Mutating a minibinder against 2-amino-thiazoline-4-carboxylic acid hydrolase

The target is 2-amino-thiazoline-4-carboxylic acid hydrolase from Alphaproteobacteria, or possibly one domain of it. Its site is a helical surface of small and charged residues, bordered by a strand and a loop.

Target sequence: MADLPNIARRRLQGEVIKPIYEELVAEIGPARARALLGRAITRSAEAEARRAAAAEPDGETSMERFTALFNATYRDRGLESGLEAEVLSAGPDHLDFDVTRCRFVEVYRELGLGEIADVLSCNRDGTFASAYDPRITLERAQTIAEGADRCTFRYRFKPCGGGV

Starting binder, 92 residues: GKVLEEYNVKGINVKLEFDEKKDVYYIIALSPKKYKFDVKYDLKDAAKKAGLPNAGLSYTTEGRLVLKVARKDKEKAEKVVKELVENIKELN

Structure prediction before any mutation:
């Protein structure tokens, strides 16, 4: 079966979420609506991450396999991947890249959902990484959704102490 | 950084710090997982109401939220902290 491009998937999701968000805002206000949606969407990201981890050979995860997943999802898929990224450094214990253009944010702005682009997308990233492999954490000092010129992704791999 | 104000409510820590080296204020919130998004969006809402709608909000993987505030906006930062703490008191 044909795989949906990432941009198309996010647009379809946004179109359904928009009226849901509007009803929530009317009922419980914008801050509570964003918190509720944020929890729900990151739960979805956790489930996706666990499926990705389970699909790894022998169920083994690593920083290098996470980097391969990132490449397969975004860098290798061309214009419809949703991200234009510049990889700064990658190795067995880290992945550093900057996103110079986020087409997901552009789609959300077109739908009138720019104010919750972080709820719909950016909040997923750290949750996905930790759910894929709990030794992986994300630090990101700035995002395009919040007004920066790029998103600064800094993934780190912290093996457990004492021989793991 | 010098801690100017600190609050602990419902397991949530909220601090206002002044960083002498960078000459800026930081509003720092650290929350339990269950309140992570409530605190994030209460902070963003309080910042908007205080006139800081474009203030950069950074997020660490440990659930630590940091809002950097220019030195000239000390009173706005204090207003944000006060409103955030009041909103946190109302969480279930």

The binder's first helix lies across the site, with F37 and Y41 packed against the target and charged residues forming salt bridges around them. Each round mutates the best design so far, called the reference. All structures and binding effects here are computed, not measured.

Round 1 tries Y41R/K44N. Y41 rests on target A31, R34, A35, D118 and V119 and hydrogen bonds to D118 and N123, while binder K44 pairs with target D118 and E146. If these mutations are made, binding is likely to be much poorer. No reliable complex emerges, perhaps because an aromatic anchor and a bridging lysine go at once.

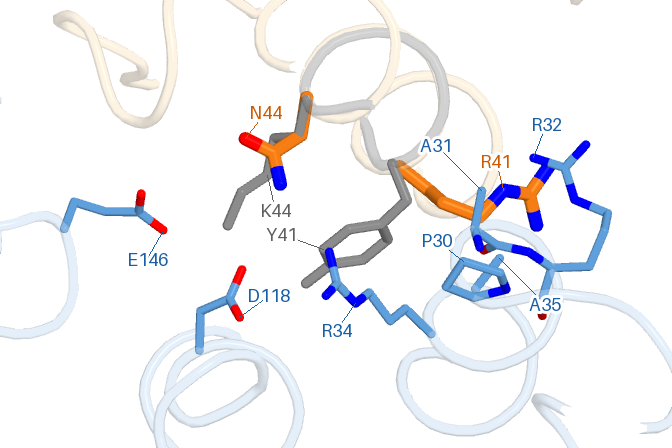
Y41R/K44N near target R34, D118 and E146, with old side chains gray, new ones orange and target residues blue. Dashes in these pictures mark polar contacts in a single prediction; the text follows the consensus of the predictions, so the two can differ.

Round 2 tries S58W/L91D. S58, on the binder's fourth strand, grazes target R140 and A141, and loop residue L91 grazes target R32. On this prediction, the pair would make binding much weaker. The binder cannot be placed with confidence, which such faint original contacts do not explain.

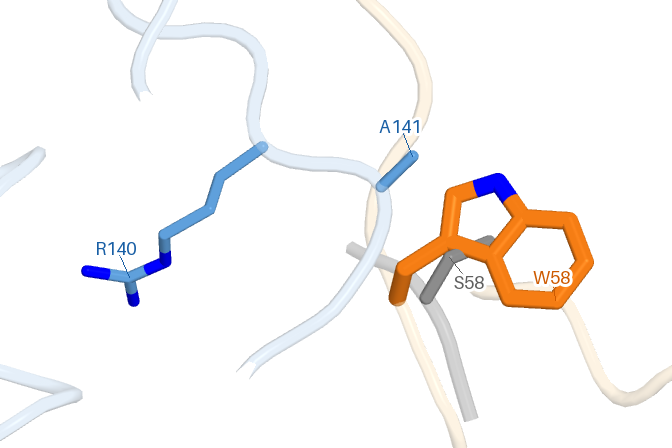
S58W beside target R140 and A141.

Round 3 makes Y41E/Y59R, replacing the packed helix tyrosine and a strand tyrosine that just reaches target R140. This variant is predicted to be a much weaker binder than the reference. Its placement is uncertain. Glutamate at 41 plausibly costs ring packing and puts a negative charge near target D118, though Y59R may contribute.

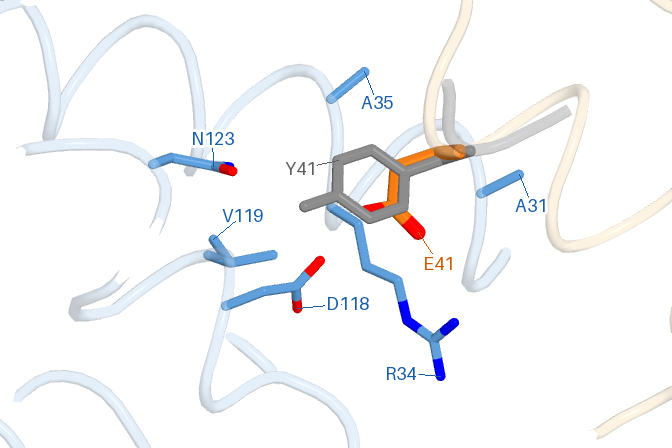
Y41E among target R34, D118, V119 and N123.

Round 4 tests K44H/T61K. K44 holds its two salt bridges, and loop residue T61 lightly brushes target T137, L138 and E139. With these mutations, binding is likely to be far poorer. There is no dependable complex to inspect, but a short, mostly neutral histidine probably substitutes poorly for lysine between two acids.

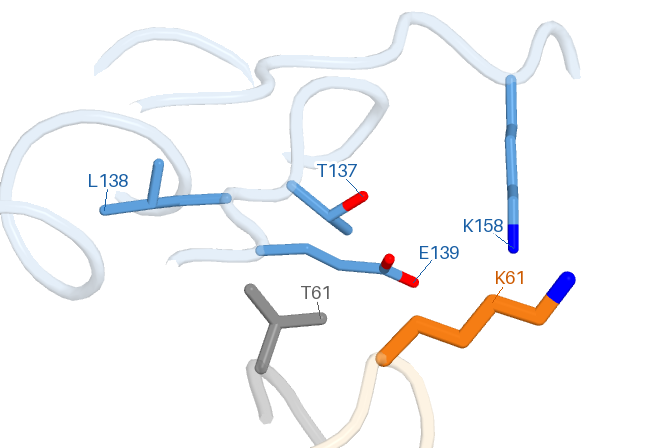
T61K beside target T137, L138 and E139.

Round 5 tries K36E/N54Y. Helix residue K36 grazes target T127, and loop residue N54 has no lasting contact. On this prediction, the pair would make binding much stronger, and it enters the reference. Neither new side chain touches the target steadily, yet binder Y59 now packs against target G126 and L138 and forms a backbone-to-backbone hydrogen bond with R140. The strand seems better seated, but the contacts do not show why, or which mutation is responsible.

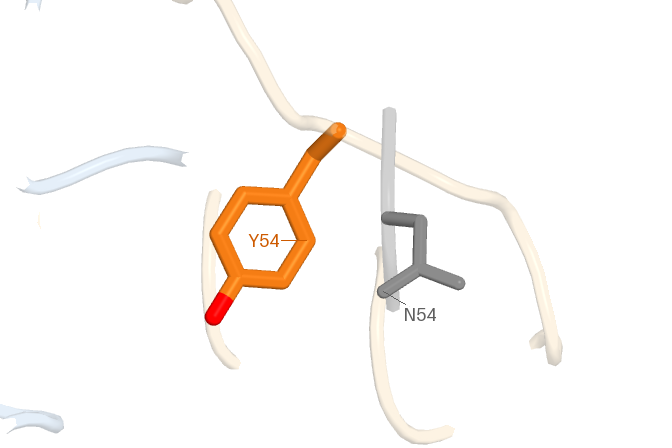
N54Y, with no target residue near enough to be drawn.

Round 6 makes F37V/K48Y. F37 lies over target A35, G38, R39, T42 and N123, while binder K48 skims target E115. The variant is expected to be a much weaker binder. No convincing arrangement is found. Target alanine and glycine leave room for a broad ring, which valine is probably too small to replace, although K48Y is not tested separately.

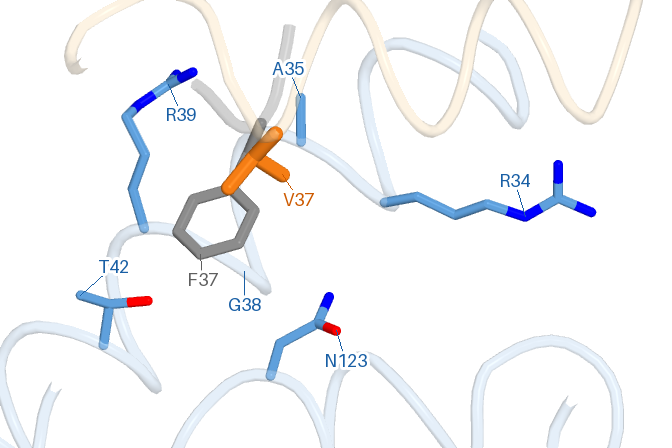
F37V facing target A35, G38, R39, T42 and N123.

Round 7 tests D45G/K48E, at helix positions that only brush target A31 and E115, respectively. If both are made, binding is likely to be better, and both are carried forward. G45 has no steady contact, while E48 forms a salt bridge with target R34. Target E146 also gains a salt bridge from binder K40, packing from K44 and a backbone hydrogen bond from A55. The charge reversal suits the nearby arginine, but glycine may share the credit.

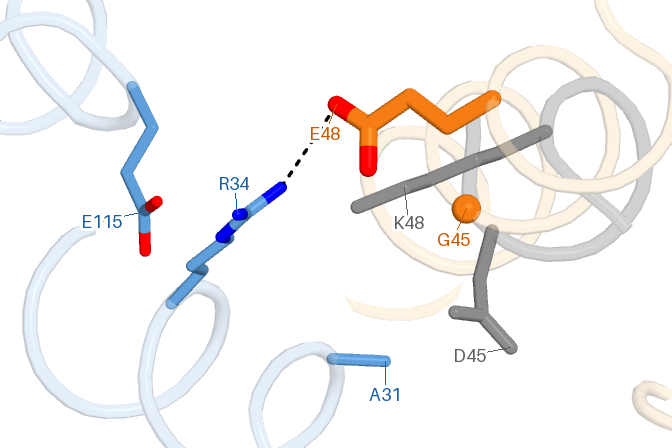
D45G/K48E near target A31, R34 and E115.

Round 8 tries D38Q/Y59V. D38 forms salt bridges with target R32 and R39, and binder Y59 meets target G126, L138 and R140. On this prediction, binding would be much weaker. Q38 merely packs against target A35, V59 hardly reaches target E139 and R140, and binder K40 and D42 each lose a salt bridge. Removing the charge and the ring probably loosens both helix and strand.

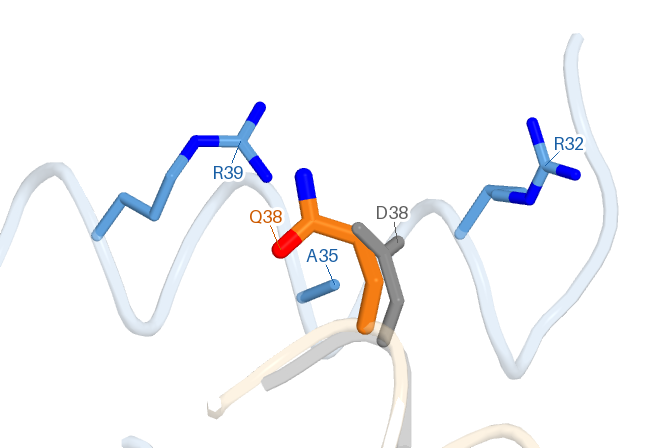
D38Q beside target R32, A35 and R39.

Round 9 makes F37E/D38E, changing the ring over target G38 and the aspartate that pairs with two target arginines. The variant is modelled as a far weaker binder. It has no trustworthy bound position. Position 38 keeps its charge, so burying a carboxylate at 37 is the likelier problem, though the extra length at 38 could matter.

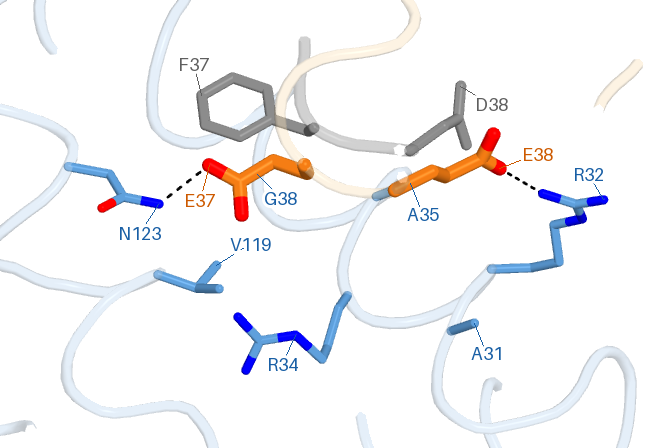
F37E/D38E near target R32, A35, G38 and N123.

Round 10 tests F37H/K40H. Alongside the packed F37, K40 bridges to target D118 and E146 and hydrogen bonds to N123. With these mutations, binding is likely to be much poorer. H37 keeps most of the packing and hydrogen bonds to target T42, but H40 only skims target D118 and N123, and binder A55 loses its bond to target E146. The new hydrogen bond apparently cannot offset the loss of lysine's reach and charge.

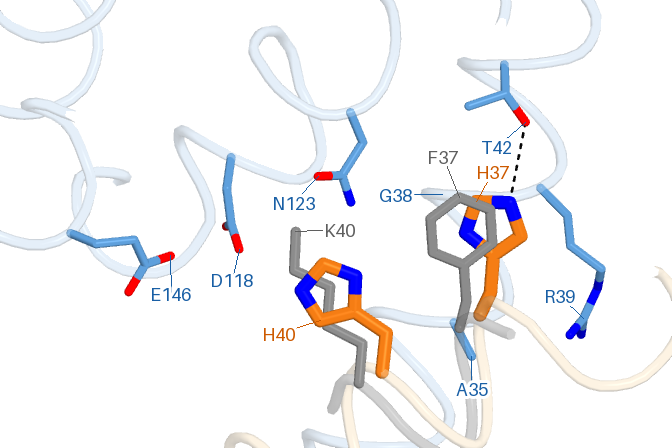
F37H/K40H among target T42, D118, N123 and E146.

Round 11 tries Y59F/T60F. Y59 packs against target G126 and L138, and T60 against target E139. On this prediction, the pair would weaken binding greatly. F59 keeps the backbone bond to target R140 but loses its packing, and F60 still meets target E139. Binder K33 gains a salt bridge to target E46, while three contacts with target E146 disappear. The missing hydroxyl or the added bulk may shift the whole binder.

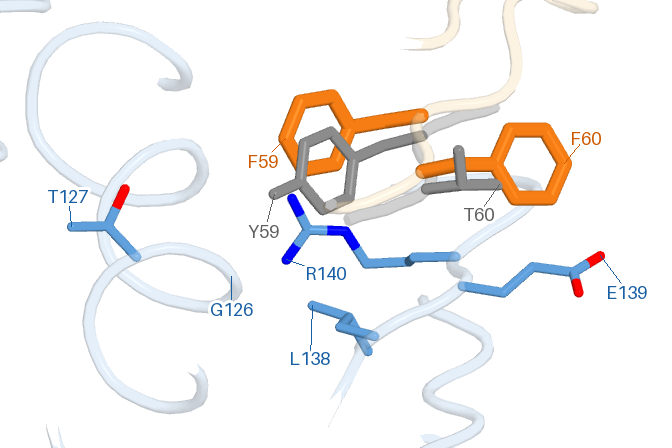
Y59F/T60F beside target G126, L138, E139 and R140.

Round 12 makes Y41E/D42M. Y41 hydrogen bonds to target D118 and N123, and D42 pairs with target R32. This variant is predicted to be a much weaker binder. E41 retains some packing and bridges to target R34, but sits close to the like charge of D118, while M42 has no steady partner. Binder D38 and E48 lose their bridges to target R32 and R34, respectively. Repulsion and a disrupted charge network are plausible causes, consistent with round 3.

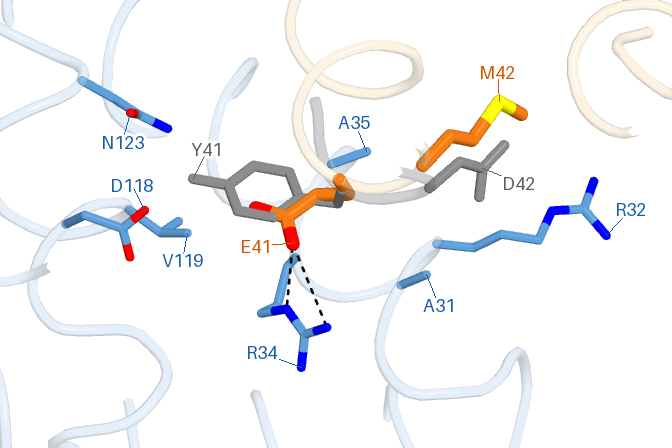
Y41E/D42M near target R32, R34, D118 and N123.

Round 13 tests F37Y/K44Y, altering the ring over target G38 and the lysine between target D118 and E146. If both are made, binding is likely to be poorer, though by less than in the other losses. Y37 preserves the packing and adds a hydrogen bond to the backbone of target N123. Y44 packs and hydrogen bonds with target E146 but cannot form salt bridges, and binder Y54 and A55 lose contacts. The cost may therefore lie mainly at 44.

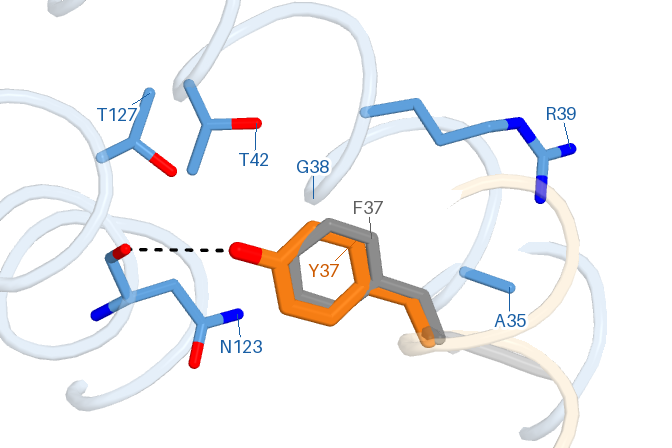
F37Y facing target A35, G38, R39, T42 and N123.

Round 14 tries Y54D/A55L. In the current reference, Y54 leans on target E146, while A55 bonds to that residue's backbone and nestles against target G147 and A148. On this prediction, binding would be much weaker. D54 has no lasting contact, L55 makes only glancing ones, and binder K40 and E48 each lose a salt bridge. Aspartate may be repelled by target E146, and leucine may be too large for the backbones to meet.

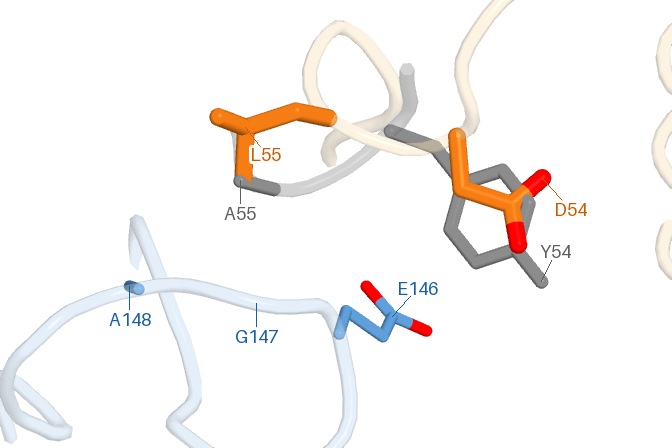
Y54D/A55L beside target E146, G147 and A148.

Round 15 makes S58I/T61N. S58 now rests on target A141, and T61 packs against target T137 and hydrogen bonds to the backbone of L138. The variant is expected to be a far weaker binder. I58 still meets target A141, but N61 turns to target G126 and S130. Binder K33 gains a salt bridge, while K40 and E48 each lose one. Releasing the strand's end may unsettle the rest of the interface.

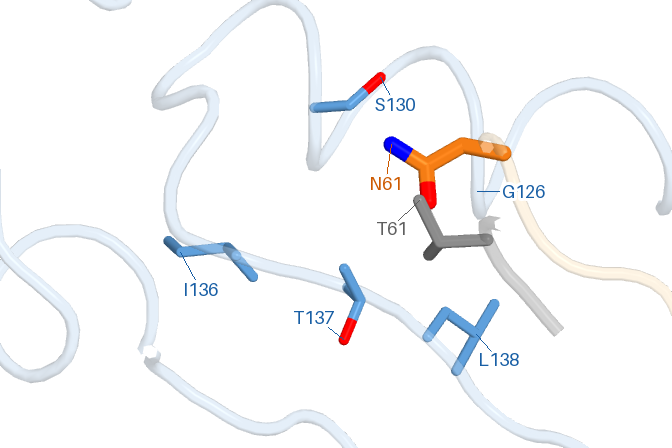
T61N near target G126, S130, T137 and L138.

The best design overall is the reference from round 7, carrying K36E/D45G/K48E/N54Y. It is predicted to bind far better than the start, with a confidently modelled interface.

Final binder: GKVLEEYNVKGINVKLEFDEKKDVYYIIALSPKKYEFDVKYDLKGAAEKAGLPYAGLSYTTEGRLVLKVARKDKEKAEKVVKELVENIKELN

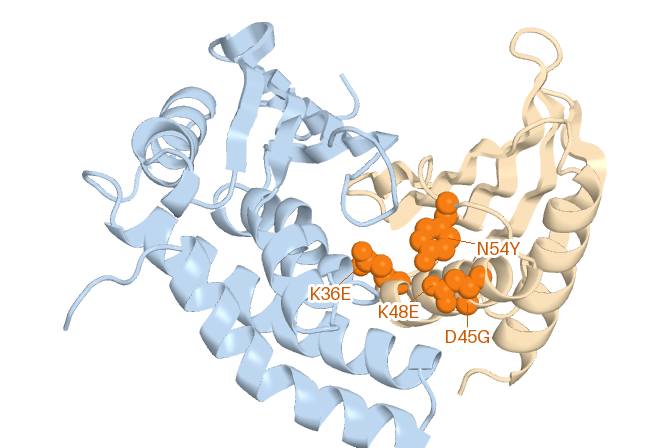
The final complex, with the target pale blue, the binder pale orange and side chains that differ from the start as orange spheres.

The predictions favor a binder that engages the target's helices, strand and loop together. On the binder's helix, they favor phenylalanine at 37 over target A35 and G38, and tyrosine at 41 for both packing and hydrogen bonds. Around these rings, acids at 38, 42 and 48 complement target R32, R39 and R34, and lysines at 40 and 44 reach target D118 and E146. Glutamate at 36 and glycine at 45 accompany the gains without a clear contact role.

Beyond the helix, the favored binder has tyrosine at 54 and a small alanine at 55 against the target's loop, then S58, Y59, T60 and T61 along its strand, with backbone hydrogen bonds at 55, 59 and 61. The predictions discourage shrinking or charging the rings, replacing the two lysines, and adding bulk where the backbones approach. Because every round changes two residues, each single-position preference remains an inference.